# A minibinder against an alphaproteobacterial cupin

A tryptophan in a loop marks the binding site of this cupin domain-containing protein from Alphaproteobacteria. Around it lie phenylalanines, prolines, histidines and several charged side chains. All structures here are models, and the effects on binding are estimates that no experiment has tested.

Target sequence: MSKVNLAQKLALFDSHWDPKVIADYNGNDIMVVKFVGEFPFHKHEETDDFFLILEGEVILDQEGGHSITLGVGELCVIPRGIVHRPRAEHEAKVLLIEPHGIANSGDGNENMAAPKDWI

Starting binder, 72 residues: GREEAARFFDSLSDDEWLDLIRRASPDVKLEDEYDDEALGFAKMMAADFLASDADDFSPRGFVRFLRRHLRI

Folding the sequences together gives this model.
Amino acid sequence: MSKVNLAQKLALFDSHWDPKVIADYNGNDIMVVKFVGEFPFHKHEETDDFFLILEGEVILDQEGGHSITLGVGELCVIPRGIVHRPRAEHEAKVLLIEPHGIANSGDGNENMAAPKDWI
Amino acid sequence: GREEAARFFDSLSDDEWLDLIRRASPDVKLEDEYDDEALGFAKMMAADFLASDADDFSPRGFVRFLRRHLRI
């Protein structure tokens, strides 16, 4: 078992929208990422989305005009199938939890797991 | 290499950019008004890709780079 210090991990990179895997837990990647600007609207058909704000402020826009603002220590679980867009006016630091993909099923040409960037 | 990748990106039509986004992620919304937002993001990521320490500056290398960033 190993301790992970979030501030130390976040200090290792400056890139934005660039999730870094920091732990593996029950088939999930625990990741940290820096947000600034707007991510494209998207949805996940098979998995929920998880955002926990570590620093700064994030706005989650839902298709249709509804928005939620999250500050430090706040989280949101976005149900699968919901079209959403995260954005941040100033750099925000966010923890994500995302299940591993099914890429290693051995079925052919696009049979690759989503790339991971461990730190 | 990096210079060849830059010329490749300069040559892409909007439809070709959208094809790269579709290859990277089926999850991004690409209907009508959402296309412009996705194109802007992909072009920003291409600039970041060209500035990165990537080992592989091919179109396939960019799709992997973009896919990693579209995990959000």

The binder's D27 and K29 pair their loop backbone with target K43 and F41. Its own F41, in helix 3, rests against target W17, F39 and P40, and its terminal I72 sits among the target's aromatic rings. Every swap below is in the binder, and each variant is compared with the running best.

Variant 1. H69R replaces a helix 4 histidine that lies against target W17 and D18. The swap is predicted to be helpful and is carried forward. The arginine forms a salt bridge with target D18 and a hydrogen bond to the backbone of target H16. Its reach and dependable positive charge probably suit this acidic spot better than histidine does.

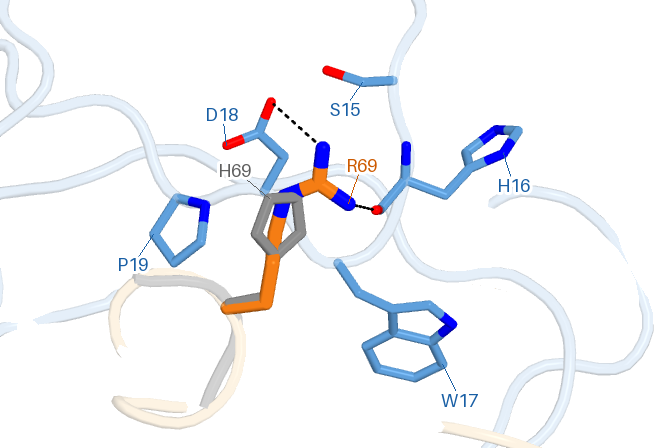
H69R beside target H16, W17 and D18, with the old side chain gray, the new one orange and target residues blue. Dashes in these pictures mark polar contacts in a single prediction; some don't hold up in repeat predictions, and the text doesn't count them.

Variant 2. A5I enlarges a helix 1 residue that has no lasting contact with the target. The change is predicted to be harmless but no help, and the running best stands. Isoleucine is equally out of contact, so its added bulk has no target surface to cover.

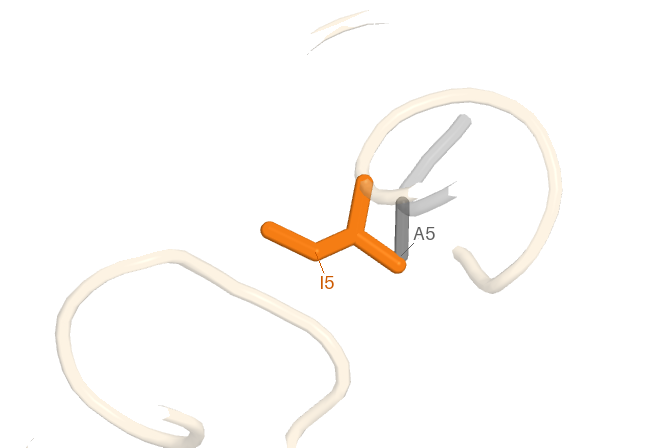
A5I, with no target residue near enough to draw.

Variant 3. D27R, F41Y, R60Q and R71P come together. Binder D27 pairs with target K43, and binder F41 touches target W17, F39 and P40. R60 is away from the interface, while R71 forms salt bridges with target D29 and E98. The set is predicted to be very harmful and is dropped. The model no longer places the binder reliably. A hydroxyl added to a hydrophobic contact or the loss of R71's charge could be responsible, but no swap is isolated.

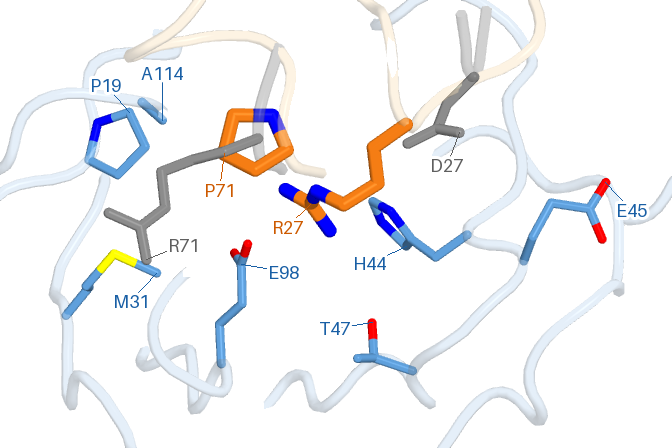
D27R and R71P laid onto the earlier design's pose, with target M31, H44, E45 and E98 among the residues drawn.

Variant 4. E37K reverses a charge in helix 3, where the glutamate touches target F41 and bridges to target R85 but lies near target E38. The predicted effect is neutral, so the swap is not kept. Lysine still touches target F41 and now meets a like charge in R85. With an acid and a base side by side on the target, either charge probably brings both attraction and repulsion.

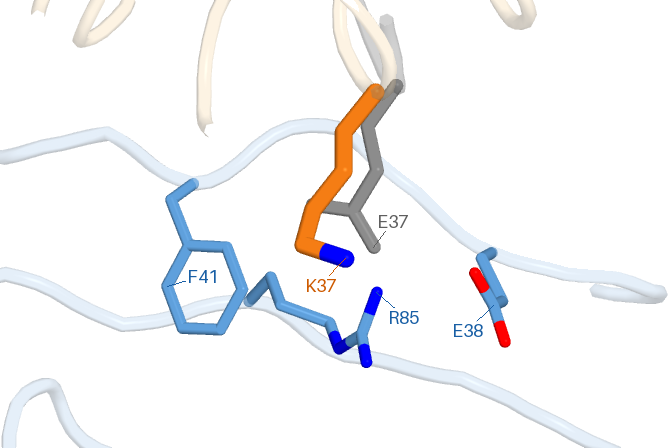
E37K with target E38, F41 and R85.

Variant 5. E37T, R60M, R69K and I72G alter the residue facing target R85, the noncontacting R60, the partner of target D18 and the terminal isoleucine. That isoleucine nestles among target W17, P19, F35, F39, F51 and L96. The combination is predicted to be severely harmful and is discarded. No dependable binding position emerges. Emptying the hydrophobic pocket with glycine is the likeliest cause, though it is not tested alone.

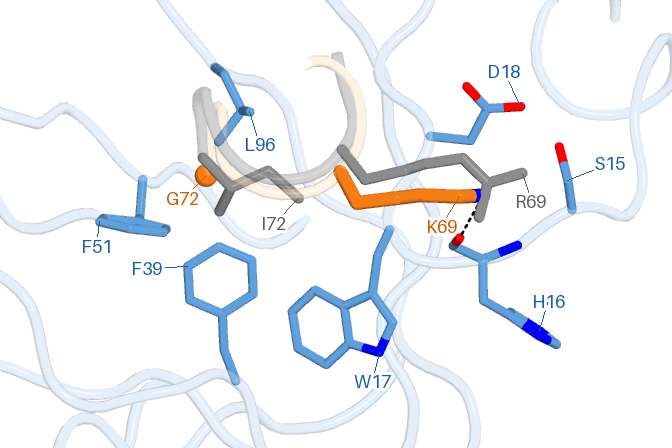
I72G and R69K with target W17, D18, F39, F51 and L96.

Variant 6. D27S shortens the loop residue that touches target K43 and pairs with its backbone. This is predicted to be harmless, with no gain, and D27 stays. Serine preserves the pairing and adds its own hydrogen bond to the backbone of target K43, which suggests that the negative charge is dispensable.

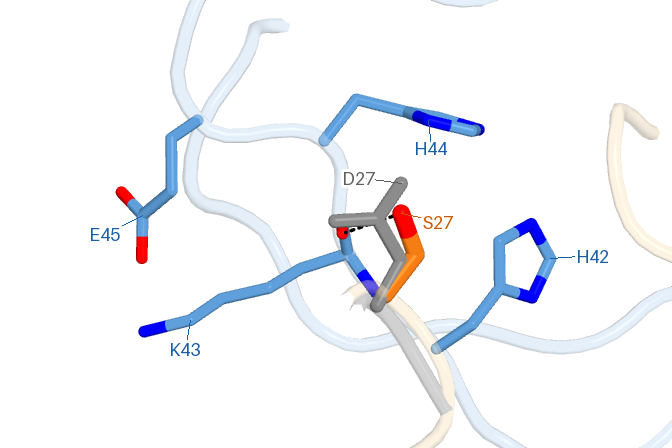
D27S with target H42, K43, H44 and E45.

Variant 7. R69E puts an acid in place of the arginine that binds target D18 and the backbone of target H16. The swap is predicted to be strongly harmful and is rejected. The binder has no well-defined placement on the target. Glutamate would be expected to repel target D18, and it cannot donate the hydrogen bond that arginine supplies.

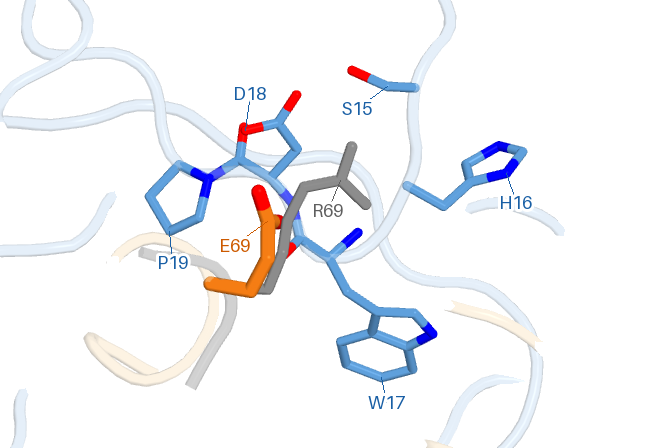
R69E with target H16, W17 and D18.

Variant 8. K29E reverses the charge of a loop lysine that pairs with the backbone of target F41, touches target F41 and V83, and bridges to target E63. It is predicted to be harmful, and the running best is unchanged. The glutamate pairs with target K43 instead, gaining a salt bridge there but approaching the acidic target E45. Binder D27 and V28 lose their hold on target K43 and P40. Repulsion from target E63 may push the loop out of register.

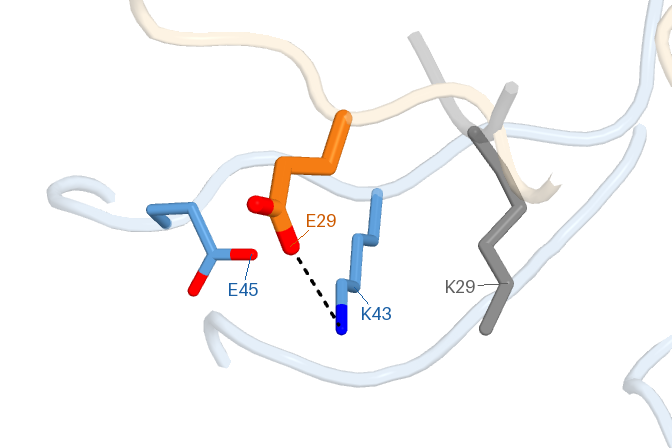
K29E with target K43 and E45, the old binder laid onto the new pose.

Variant 9. R69Q removes the charge that faces target D18. Modelling predicts the swap to be harmful, so arginine stays. Glutamine touches target W17 and hydrogen-bonds to target D18, but the salt bridge and the bond to target H16 are gone, and binder D27 slips toward target E45. The order of arginine, then glutamine, then glutamate suggests that charge matters here.

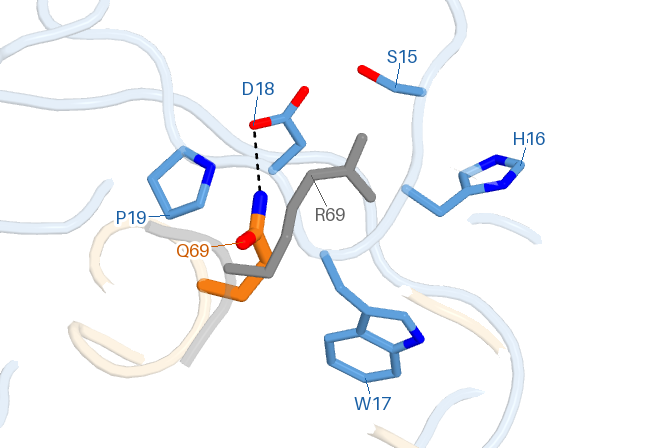
R69Q with target H16, W17 and D18.

Variant 10. K29F, D32P, E37S and R67A are made together. Binder K29 and E37 form salt bridges with target E63 and R85, respectively. R67 touches target A114, and the loop residue D32 has no steady partner. The set is predicted to be very helpful and becomes the running best. F29 keeps the backbone pairing and lays its ring against target F41, E63 and V83. S37 hydrogen-bonds to both target E38 and R85, while P32 and A67 make no regular contact. The ring plausibly covers the hydrophobic patch better, and a neutral hydroxyl can serve both charged neighbors. Proline may stiffen the loop, but the credit cannot be divided.

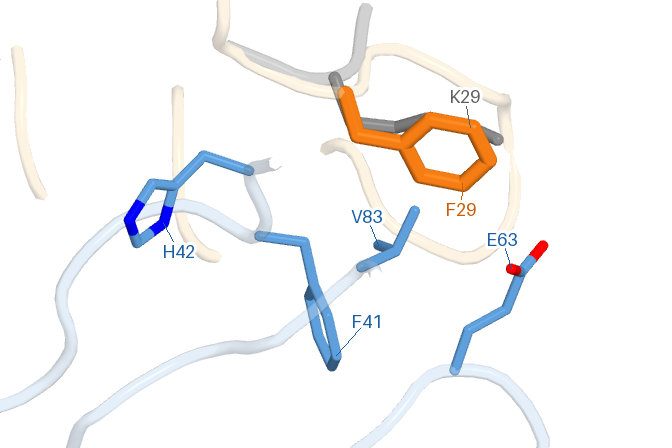
K29F with target F41, H42, E63 and V83.

Variant 11. A24T adds a branched side chain in helix 2, at a position out of contact with the target. The swap is predicted to be highly harmful and is dropped. Threonine makes no contact either, yet binder S37 loses its bonds to target E38 and R85, and binder Y34 loses its bond to target G64. Local contacts do not explain this, although threonine may disturb the binder's own helix or core.

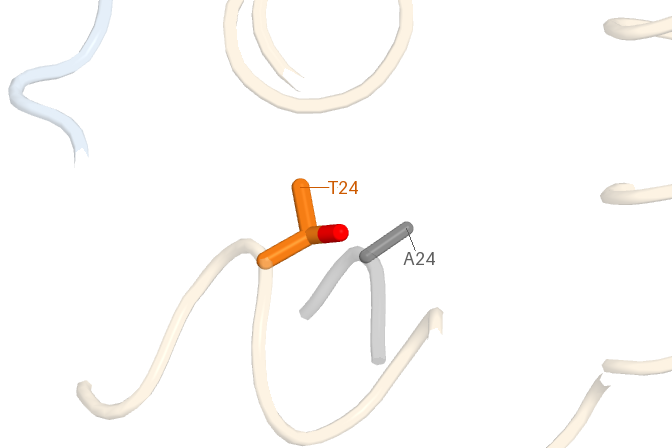
A24T, with no target residue within drawing range.

Variant 12. F8W, F29E and S37D change a noncontacting helix 1 residue, the ring against target F41 and V83, and the serine bonded to target E38 and R85. Together they are predicted to be very harmful, and none is kept. The binder shifts, with E29 moving to target K43 and E45 as in variant 8. D37 touches target P40 without the serine's hydrogen bonds, and W8 remains out of contact. The repeated slip points to the acid at 29, though the other swaps may contribute.

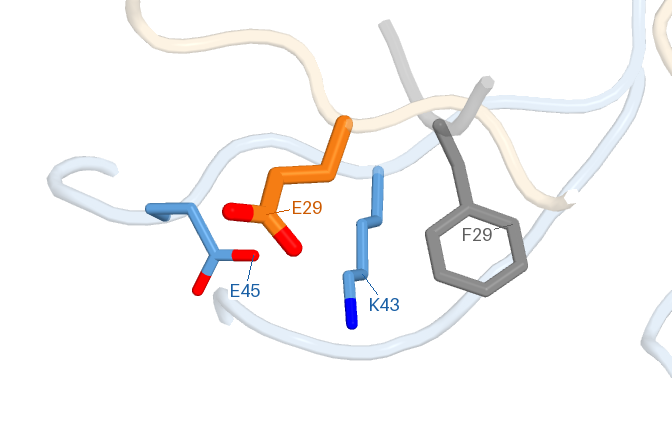
F29E with target K43 and E45, the old binder laid onto the new pose.

Variant 13. P26Y, Y34F and R60D are combined. Of the old residues, only the loop's Y34 engages the target, touching its F41 and E63 and hydrogen-bonding to its G64 backbone. The variant is predicted to be harmful and is set aside. F34 keeps the ring contacts and reaches target V83, but has no hydroxyl for the bond. Y26 grazes target N109, D60 finds no partner, and binder F29 takes over the pairing with target K43 from D27. Losing either the hydroxyl or the proline might loosen the loop.

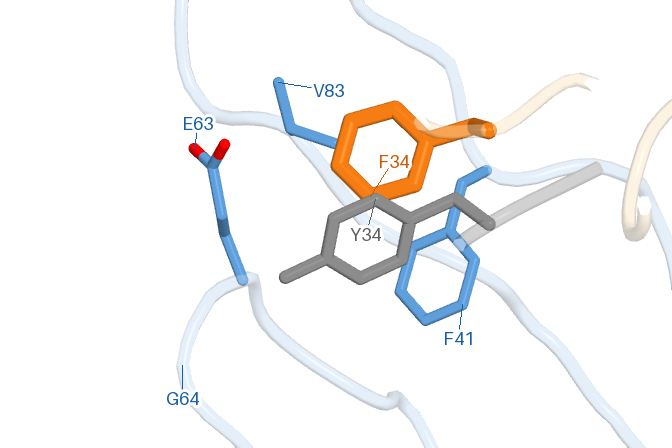
Y34F with target F41, E63, G64 and V83.

Variant 14. Y34N, R69K and R71E replace the ring against target F41 and E63, the partner of target D18, and an arginine that now only brushes target H44 and E98. The prediction is that they are strongly harmful, and the running best holds. N34 loses contact, and E71 touches target A113. K69 retains the bonds to target H16 and D18, so the missing ring or the new acid is the more likely culprit.

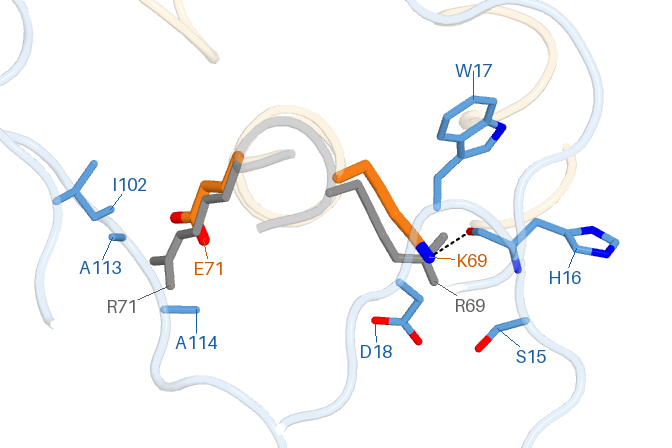
R69K and R71E with target H16, W17, D18, A113 and A114.

Variant 15. A5L in helix 1 joins K43R and A47E in helix 3, all at positions with no sustained target contact. The trio is predicted to be helpful and is carried forward. The new residues stay clear of the target too, so contacts do not account for the gain. Leucine and glutamate are good helix formers, and an effect on the binder's fold is possible.

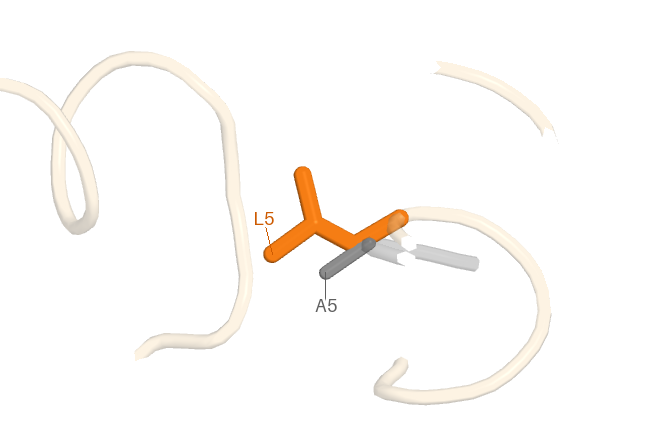
A5L, with no target residue close enough to show.

Variant 16. R22Q and R23K in helix 2 accompany D27L in the loop and R60P in helix 4. Only D27 meets the target, pairing with its K43 and hydrogen-bonding to its H44. The set is predicted to be harmful and is not adopted. L27 keeps only the backbone pairing, and the others remain out of contact. Leucine may suit this polar edge poorly, or proline may disrupt helix 4.

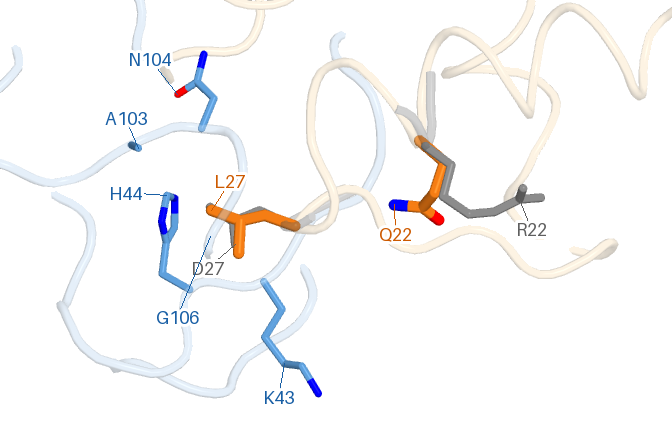
D27L and R22Q with target K43, H44, A103, N104 and G106.

Variant 17. G1S, F29V, M44Q and A67R come together. Binder F29 covers target F41, E63 and V83, and M44 in helix 3 rests on target W17, whereas G1 and A67 have no steady contacts. These swaps are predicted to be severely harmful and are dropped. V29 keeps the backbone pairing and touches target F41, H42 and V83, but no longer E63. Q44 only skims target H16, W17 and V36, while S1 and R67 gain no partner. Reduced hydrophobic coverage at 29 and 44 is a plausible cause, though neither swap is isolated.

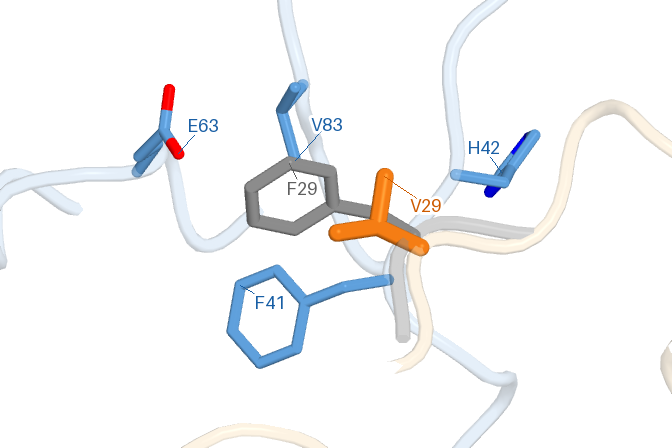
F29V with target F41, H42, E63 and V83.

The best design overall is variant 15, which carries A5L, K29F, D32P, E37S, K43R, A47E, R67A and H69R. Its modelled interface is confident, and it is predicted to bind far better than the start.

Final binder: GREELARFFDSLSDDEWLDLIRRASPDVFLEPEYDDSALGFARMMAEDFLASDADDFSPRGFVRFLARRLRI

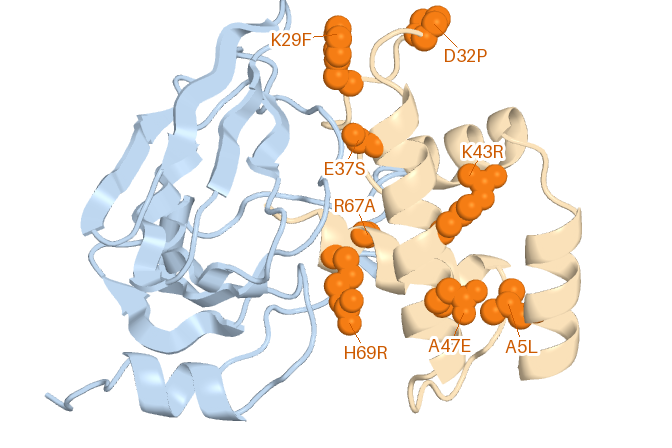
The final complex, with the target pale blue, the binder pale orange and side chains that differ from the start as orange spheres.

The predictions favor a binder that covers the target's hydrophobic patches. Binder I72 fills the pocket lined by target W17, F35, F39 and F51, while binder F41, M44 and L70 cover the neighboring surface of target W17, F39 and P40. Around target F41, the favored design has phenylalanine at 29 and tyrosine at 34, with a small polar residue at 27 and the loop backbone paired to target F41 and K43. These preferences rest largely on modelled contacts and combined swaps.

Among the polar contacts, the clearest predicted preference is for arginine at binder position 69, facing target D18. Serine at 37 appears to suit the mixed charges of target E38 and R85. The predictions argue against acids at 29 and 69 and, less directly, against shrinking the hydrophobic anchors. They also disfavor threonine at 24, even though that position has no steady contact with the target.